Editing a minibinder against a glycine cleavage system transcriptional repressor

The target is the glycine cleavage system transcriptional repressor from Gammaproteobacteria.

Target sequence: MANFLVVTAMGTDRPGIVNELTKIVTQTNCNIVDSRLAVFGNEFTLILLLSGEWNAITRFEADLSVRSAQLELVTLMKRTSEHKLINYSGQVSVKLDGEDAPGCIGQFTEYLASRSIDLSSFRTKAKSGYQQIEMLINITDEADYADLQEHFEQLAEQLKLSIRFEHLEQH

Starting binder sequence: NKISSRFEKELLADRIEELEEIARRLHGEERRELIQQLMSLVDQIIAIARANGEDVELYFDFSN

Modelled complex:
């Protein structure tokens, strides 16, 4: 049975750093399912989705922990599973605007997490003390939409934000 | 100190791009937890940018 591991590694970009990381993958007999590499200024970021047998993934986790200290990397590793298709009944577009308030975004997304509601995309634009937020939210049950709408309206009122909803049907 | 604040913002921005890609490949509670962590970082970036009189525009696509 295949096991999956998401790996993020960050640090100062330098020659051979990606090769050092991929050597660990090879030496532990893991496979790279997908990868992303970015360099911004002097910083390097590598994201890997790995697959392998349980013991291979376990060895990779152990070896990377030791090697990240030696390579001066910040790493995050999370066991995960193969992607599952979820049949969403539709999407809701939520648009917020008003004065920029610290921590307001987290309050909306905390509700989504507490109800196991999936966030499909997120956009924010903050200028001159004003903030505009757009969320695209996947829904599986119309009762969840009604509860979502009621809660978000209450929260927006408390935060003095204008809120608009658009229900986007799928099929 | 503006210089220190700028480095913090750049590091947070790099972290955010990394977390977006990971979230796209996760499902269920692991995905939601990572997205929540990401949104906390976004709130921090907005706070730093406001303190420096800077604008912010961020977009994330978590669809897969």
């Amino acid at each position: 049975m295949a096991n999956f591991l998401v790996v993020t590694a960050m640090g100062t970009d330098r020659p051979g750093i990606v090769n050092e990381l991929t050597k660990i993958v090879t030496q532990t007999n893991c496979n790279i399912v997908d990868s992303r590499l970015a360099v911004f200024g002097n910083e390097f970021t590598l994201i890997l989705l790995l697959s392998g047998e349980w013991n291979a993934i376990t060895r990779f986790e152990a070896d990377l922990s030791v090697r990240s200290a030696q390579l001066e990397l910040v790493t995050l590793m999370k066991r995960t599973s193969e992607h599952k298709l979820i049949n969403y009944s539709g999407q809701v577009s939520v648009k917020l605007d008003g004065e920029d308030a610290p921590g307001c975004i987290g309050q909306f997304t905390e509700y989504l997490a507490s109800r196991s509601i999936d966030l499909s995309s997120f956009r924010t634009k903050a200028k001159s003390g004003y903030q505009q937020i757009e969320m695209l939210i996947n829904i599986t049950d119309e009762a969840d939409y009604a509860d979502l709408q009621e809660h978000f309206e209450q929260l927006a009122e408390q935060l003095k934000l204008s809120i608009r909803f658009e229900h986007l049907e799928q099929h | 100190n503006k210089i220190s604040s700028r480095f913090e913002k750049e590091l947070l921005a790099d972290r955010i791009e990394e977390l977006e890609e990971i979230a796209r490949r996760l499902h269920g509670e692991e995905r939601r937890e990572l997205i929540q962590q990401l949104m906390s970082l976004v709130d921090q970036i907005i706070a730093i940018a406001r303190a420096n009189g800077e604008d912010v525009e961020l977009y994330f696509d978590f669809s897969n």

All structures and outcomes here are computed by a predictive model, and real binding may differ.

Step 1 makes the edits R31Q, Q36R and F62M in the starting design, and predicted affinity decreases sharply. Originally, the binder's Arg31 forms a salt bridge with the target's Asp118, Gln36 hydrogen-bonds to the target helix at Gly106, Thr109 and Glu110, and Phe62 lies against the target's Leu119 and Ser120. The variant has no reliable docked position, so its contacts cannot be read and no single edit can be blamed. The starting design remains the running best.

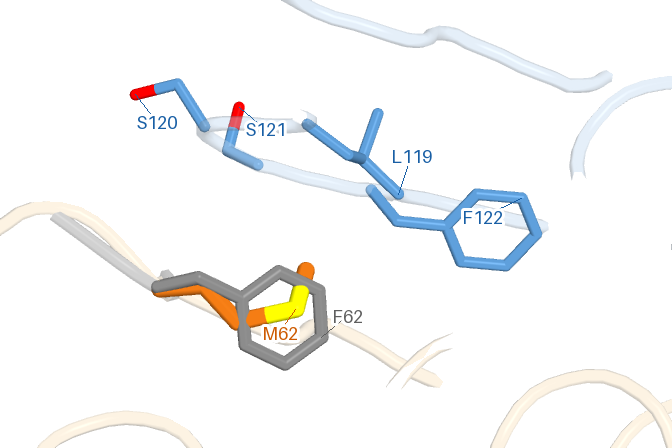
F62M near the target's Leu119, Ser120 and Phe122, with the variant overlaid on the earlier pose; the old side chain is gray, the new one orange and the target's residues blue. Here and below, any dashes link polar atoms that lie close in one sampled model; the text counts only contacts that most of the models share.

Step 2 tries D14H, E17D and I22Q in the binder's first helix. The result is expected to be a weaker binder. Asp14 and, marginally, Glu17 had touched the target's Phe40, while Ile22 had rested on the target's Val6 and Ile47. None of the replacements holds a steady contact, and the binder's Glu21 loses its salt bridge to the target's Arg36. Putting a polar amide against a hydrophobic patch may contribute, although the edits are not tested separately. All are dropped.

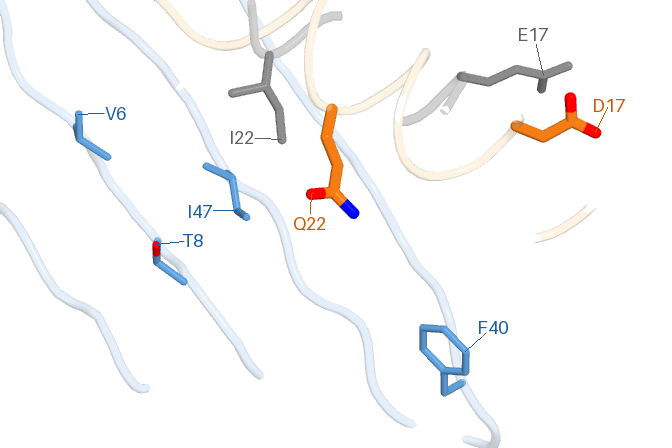
I22Q and E17D, with the target's Val6, Thr8, Phe40 and Ile47.

In step 3, E30D, R50I and D61E together decrease predicted affinity. In the binder's second helix, the shorter Asp30 loses the contacts Glu30 made with the target's Lys78 and Thr80. Ile50 lies against the target's Asp100 and Gly129, but cannot form the salt bridge that Arg50 made with Asp100. Binder position 61 only grazes the target with either side chain. The lost polar contacts are a plausible cause, and the running best is unchanged.

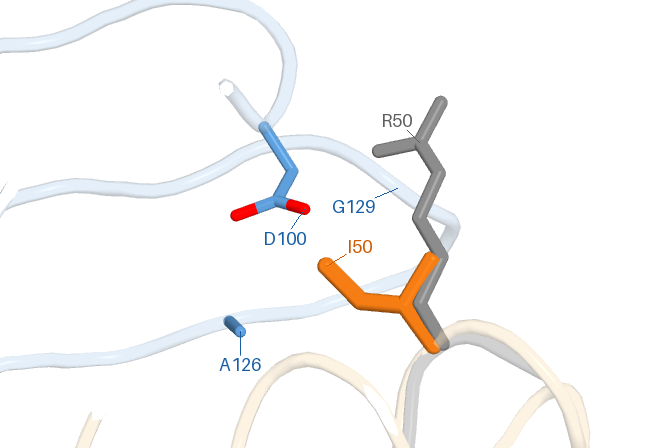
R50I beside the target's Asp100, Ala126 and Gly129, with the old binder overlaid on the new pose.

Step 4 makes the single edit Q36L in the binder's second helix, and predicted affinity increases. Leucine gives up the hydrogen bonds of glutamine, but still lies against the target's Thr109 and Glu110 and now reaches Ala113. The methyl groups of threonine and alanine offer a small nonpolar surface, which probably suits leucine better than an amide that must shed water to bind. The pose also shifts, and the binder's Glu18 and Glu21 lose contacts with the target's Thr45 and Arg36, respectively. This design becomes the running best.

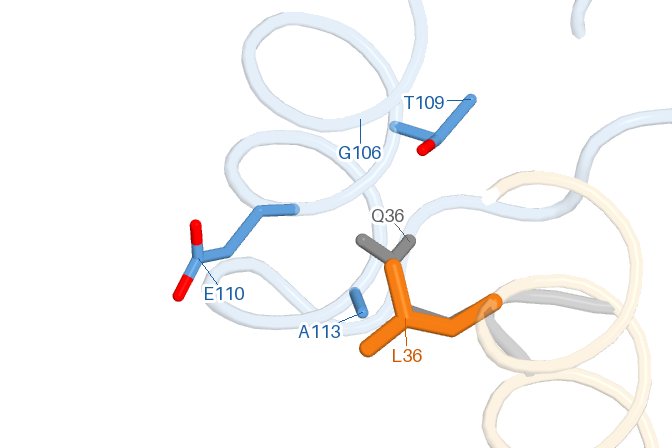
Q36L with the target's Gly106, Thr109, Glu110 and Ala113, the old binder overlaid on the new pose.

With E30A in step 5, predicted affinity stays about the same. In the running best, the binder's Glu30 no longer has a steady partner, so trimming it presumably costs little. Ala30 only brushes the target's Val6, Lys78 and Thr80, while a shift in pose brings the binder's Leu19 onto the target's Ile47. The edit is not kept.

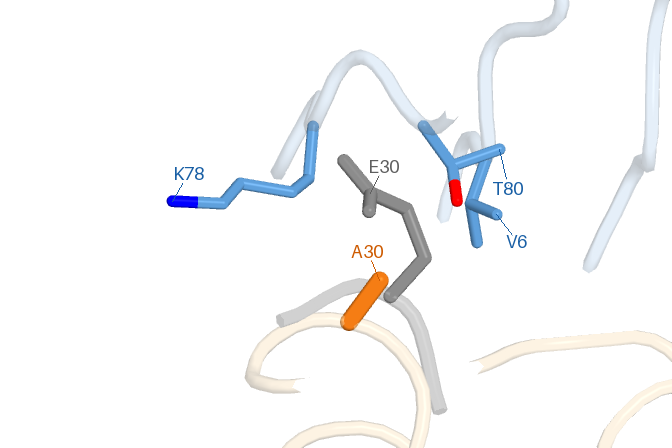
E30A near the target's Val6, Lys78 and Thr80, with the old binder overlaid on the new pose.

Step 6 combines E30Y, L36Q and L58E, giving what is expected to be a much weaker binder. Tyr30 finds new contacts, resting on the target's Val6 and hydrogen-bonding to Thr8. The restored Gln36, however, touches only the target's Glu110, losing Thr109 and Ala113. In the binder's strand, Glu58 keeps the contacts of Leu58 with the target's Thr124, but places a charge where a hydrophobic side chain sat. Undoing the edit from step 4 probably explains some of the loss, and the other edits may add to it. The variant is discarded.

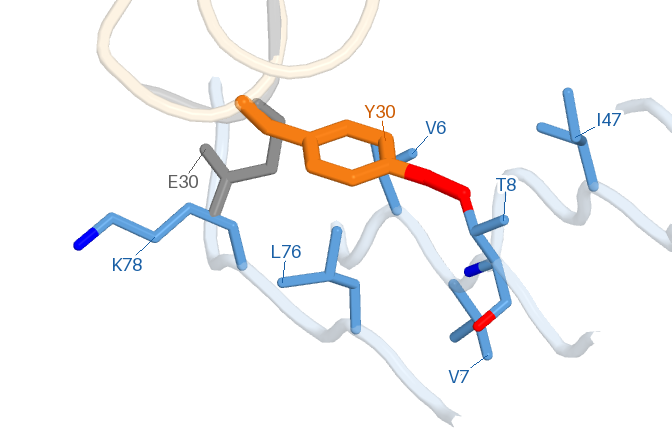
E30Y among the target's Val6, Thr8, Ile47 and Lys78, with the old binder overlaid on the new pose.

Step 7 introduces G28W in the loop between the binder's helices. Predicted affinity decreases steeply. Gly28 had no steady contact, whereas tryptophan lies against the target's Ile86 and Asp118. The pose shifts, and the binder's Arg32 comes off the target's Ser116. The added contacts do not explain the decline; perhaps the loop depends on glycine's small size or its ability to adopt unusual backbone angles. Glycine stays.

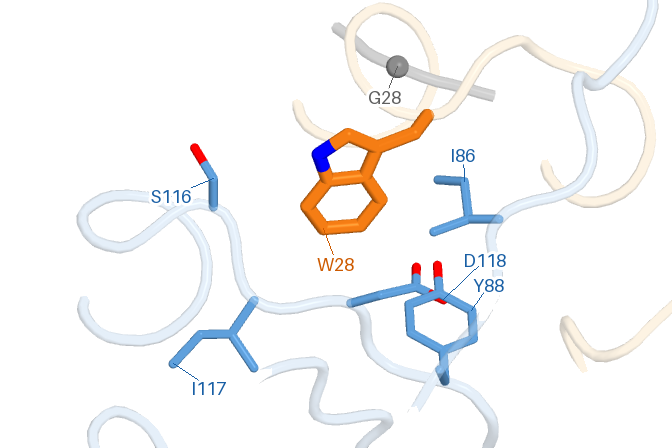
G28W with the target's Ile86, Ser116 and Asp118, the old binder overlaid on the new pose.

Step 8 brings together E30A, L34T and E57D, and the design is expected to be a stronger binder. Unlike the unengaged Glu30, Ala30 lightly touches the target's Ser35, Arg36, Leu37 and Leu46. Binder position 34 has no steady contact before or after. In the binder's strand, Asp57 keeps the contact Glu57 had with the target's Lys125 and adds a salt bridge to Arg123. The binder's Arg32 and Arg50 also gain salt bridges, to the target's Asp118 and Asp100 respectively. Since E30A alone made little difference, the gain probably needs at least one of the other edits. All three enter the running best.

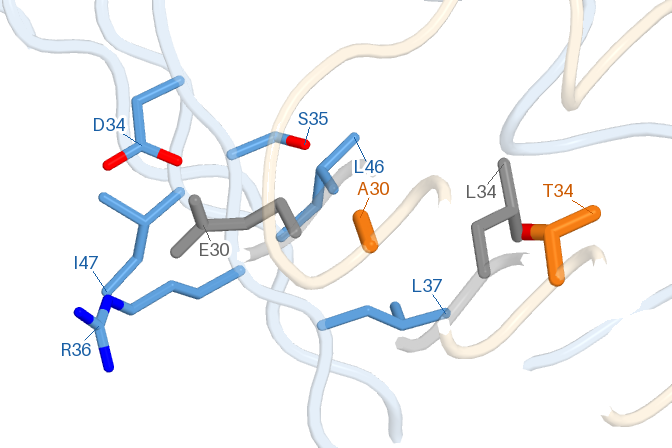
E30A and L34T, with the target's Ser35, Arg36, Leu37 and Leu46.

E21D, the edit in step 9, leaves predicted affinity essentially unchanged. Neither acid at this position in the binder's first helix has a steady contact with the target. The binder's Ile35 loses touch with the target's Leu119, at no evident cost. The edit is set aside.

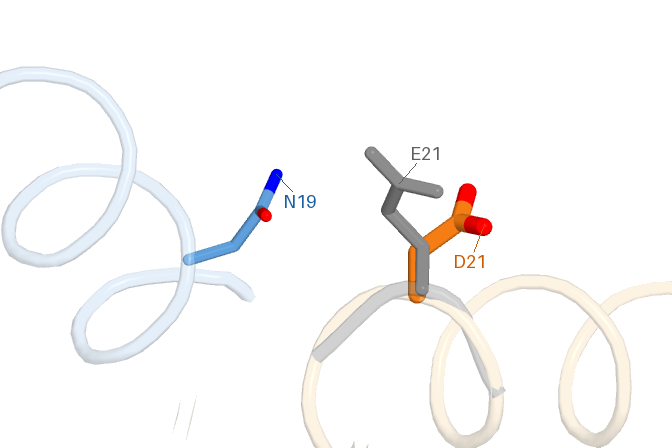
E21D and the target's Asn19.

Step 10 tests E21L at the same position, and the variant is expected to bind about as well as the running best. Leucine also finds no partner on the target. When an acid and a hydrophobic residue score alike, the position probably lies outside the working interface, as it seems to in this pose. Glu21 stays.

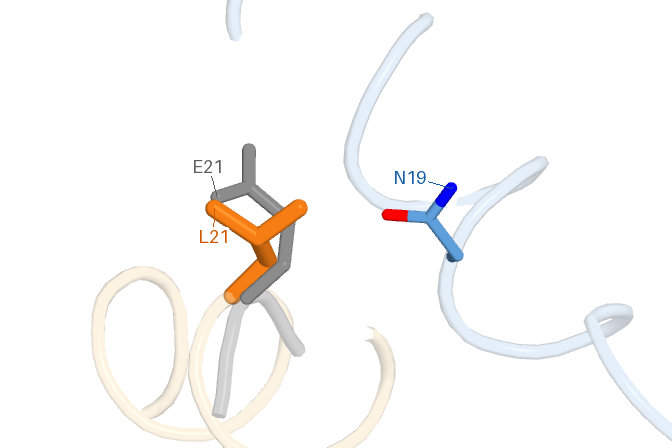
E21L and the target's Asn19.

Step 11 changes the start of the binder's second helix with E29V, R31A and R32M. A large decrease in predicted affinity follows. Glu29 had made a backbone hydrogen bond with the target's Ser35 and a salt bridge with the target's Arg36; in the shifted pose, Val29 merely skims the target's Ser116. Ala31 makes no steady contact, and Met32 settles against the target's Leu112, Ala113 and Leu119. With both arginines gone, so are their salt bridges to the target's Asp118. Losing these polar anchors together may be what hurts, and the edits are rejected.

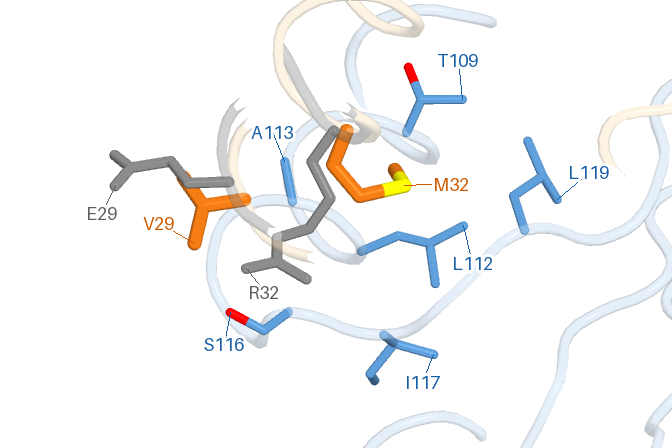
R32M and E29V near the target's Leu112, Ala113, Ser116 and Leu119, with the old binder overlaid on the new pose.

In step 12, E18Y, L26I and R32M produce no clear change in predicted affinity. The pose shifts, and Tyr18, replacing a glutamate that hardly met the target, spreads over the target's Asp34, Ser35, Arg36 and Ile47 and hydrogen-bonds to the Asp34 backbone. Binder position 26 moves from the target's Thr22 to Thr80. Met32 trades the salt bridge of Arg32 for nonpolar contact with the target's Leu112, while keeping Ala113. Methionine thus appears tolerable here with the binder's Glu29 and Arg31 intact, though gains and losses could be cancelling. The running best stands.

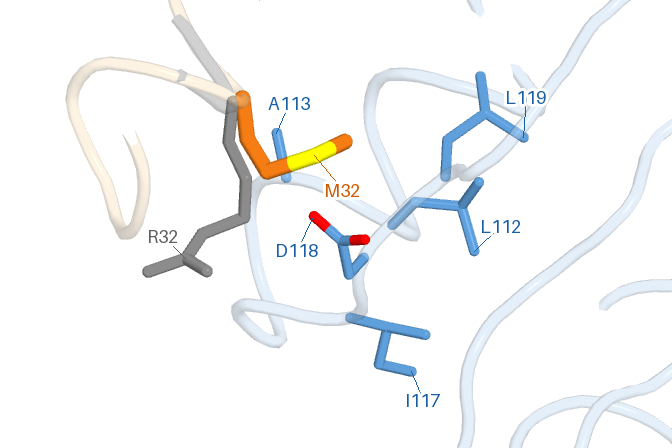
R32M with the target's Leu112, Ala113 and Asp118, the old binder overlaid on the new pose.

Step 13 makes the edit F62Q just beyond the binder's strand, and the variant is expected to be a far weaker binder. Phe62 had covered the target's Leu119 and Ser120 and made a backbone hydrogen bond with Ser120. With glutamine, the model cannot place the binder reliably. Glutamine has the same backbone groups, so the likely loss is the aromatic ring and the hydrophobic surface it buries. That would also fit step 1, where methionine replaced it alongside other edits. Phe62 is retained.

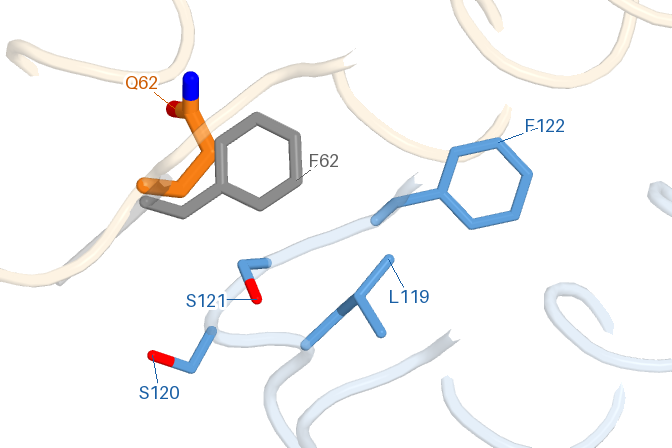
F62Q with the target's Leu119, Ser120, Ser121 and Phe122.

Step 14 tries S63T near the binder's C-terminus, and predicted affinity holds roughly level. Ser63 made a backbone-to-backbone hydrogen bond with the target's Ser120, and Thr63 still hydrogen-bonds to that residue. Elsewhere, the binder's Arg50 exchanges its salt bridge with the target's Asp100 for a bond to that residue's backbone. Either small hydroxyl side chain seems adequate, and serine stays.

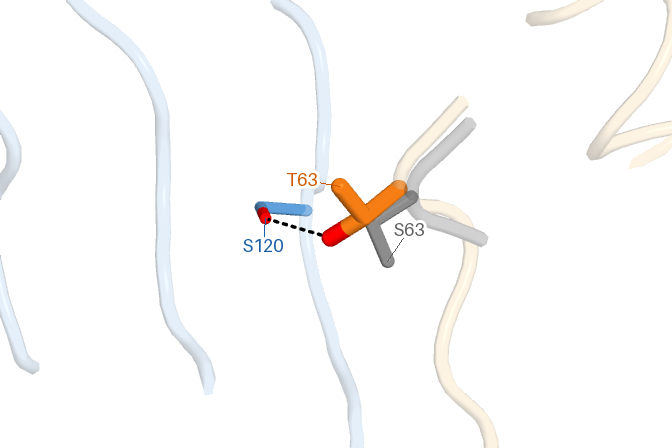
S63T and the target's Ser120.

With G28R in step 15, predicted affinity decreases greatly. The binder's Gly28 now sits at the edge of contact with the target's Asp34 and Ser35, and the arginine variant has no dependable pose. Tryptophan and arginine differ in chemistry but are both large, which suggests that this loop needs either the room or the flexibility that glycine provides. The edit is dropped.

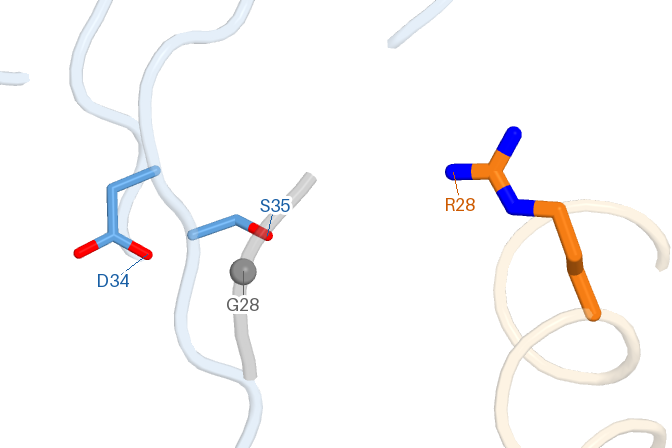
G28R near the target's Asp34 and Ser35, with the variant overlaid on the earlier pose.

Step 16 makes the edit R50F toward the end of the binder's second helix. The design is expected to be neither a stronger nor a weaker binder. The salt bridge to the target's Asp100 disappears, while the ring lies against the target's Asp100, Ala126 and Gly129. Broader packing may offset the lost charge pair, or that pair may matter little, so the decline in step 3 cannot simply be assigned to it. Arg50 is kept.

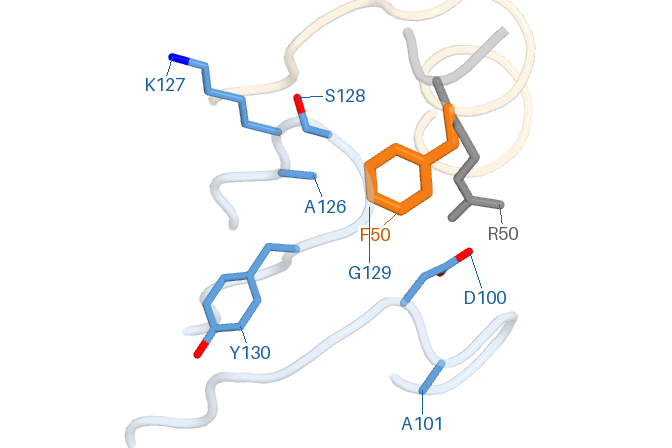
R50F with the target's Asp100, Ala126, Lys127 and Gly129.

Step 17 lengthens a side chain in the binder's second helix with D43E, and predicted affinity increases. Asp43 rested on the target's Gly103 and Ile105 and hydrogen-bonded to the backbone of Gly106. Glu43 keeps these contacts and also bonds to the backbone of Ile105. These residues lie at the start of a target helix, where exposed backbone NH groups favor a negative charge, and the extra methylene probably lets the carboxylate cap them better. The binder's Leu58 regains side-chain contact with the target's Thr124, while Arg32 loses its salt bridge to the target's Asp118. This is the new running best.

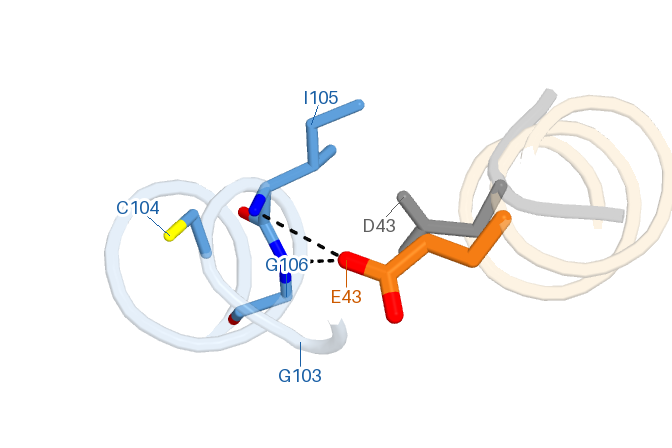
D43E with the target's Gly103, Cys104, Ile105 and Gly106.

E29S in step 18 has little effect on predicted affinity. Serine gives up the contact between the binder's Glu29 and the target's Arg36, but keeps the backbone pairing with the target's Ser35 and adds a hydrogen bond to that backbone. The main chain may matter more here than the charge. The edit is not adopted.

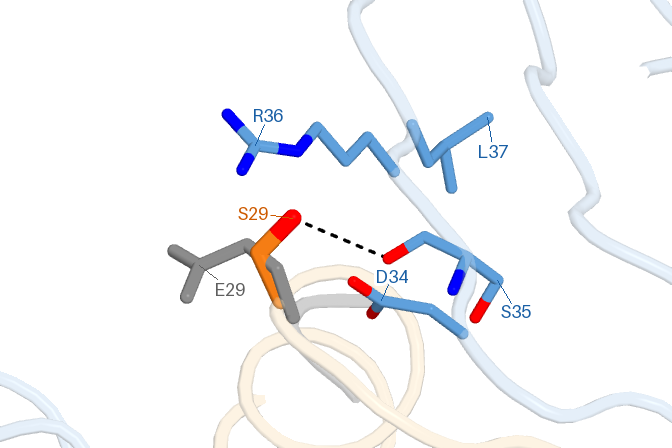
E29S with the target's Asp34, Ser35, Arg36 and Leu37.

Step 19 tests R31K, and predicted affinity is about the same. The binder's Arg31 had a salt bridge to the target's Asp118 and a hydrogen bond to the Leu119 backbone; lysine makes neither and only grazes the target's Ser35. Meanwhile the binder's Arg32 takes up a salt bridge with Asp118, which may compensate. Arg31 remains.

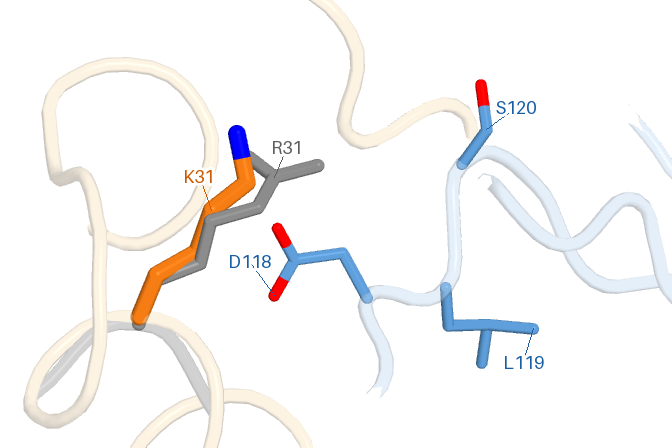
R31K with the target's Asp118, Leu119 and Ser120.

The best design overall comes from step 17 and carries E30A, L34T, Q36L, D43E and E57D. It is expected to be a much stronger binder than the starting design, and its interface is modelled with confidence.

Final binder sequence: NKISSRFEKELLADRIEELEEIARRLHGEARRETILQLMSLVEQIIAIARANGEDVDLYFDFSN

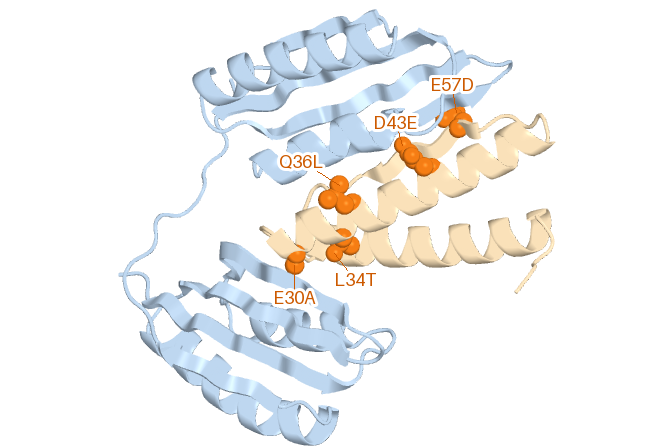
The whole final complex, with the target pale blue, the binder pale orange and the side chains that differ from the start as orange spheres.

For this target, the predictions favor a binder that lays a strand beside one of the target's strands and a helix against the neighboring target helix. The binder's Val56, Leu58, Phe60 and Phe62 pair through their backbones with the target's Ala126, Thr124, Phe122 and Ser120. Phe62 appears especially important as a hydrophobic cover for the target's Leu119, and the binder's Asp57 suits the target's basic Arg123 and Lys125, although it was never tested alone.

On the binder's second helix, the clearest predicted preferences are leucine at position 36, against the target's Thr109, Glu110 and Ala113, and glutamate at position 43, reaching the backbone of the target's Ile105 and Gly106. Between them, the binder's Met39 fills a hydrophobic patch formed by the target's Ile105, Thr109 and Phe122. Binder positions 29 and 30 bond through their backbones to the target's Ser35, and an arginine at 31 or 32 can serve the target's Asp118. Binder positions 21, 50 and 63 tolerate the single edits tried there.

The predictions argue against large side chains in place of the binder's Gly28, a polar residue in place of Phe62, and stripping the charges from binder positions 29, 31 and 32 all at once.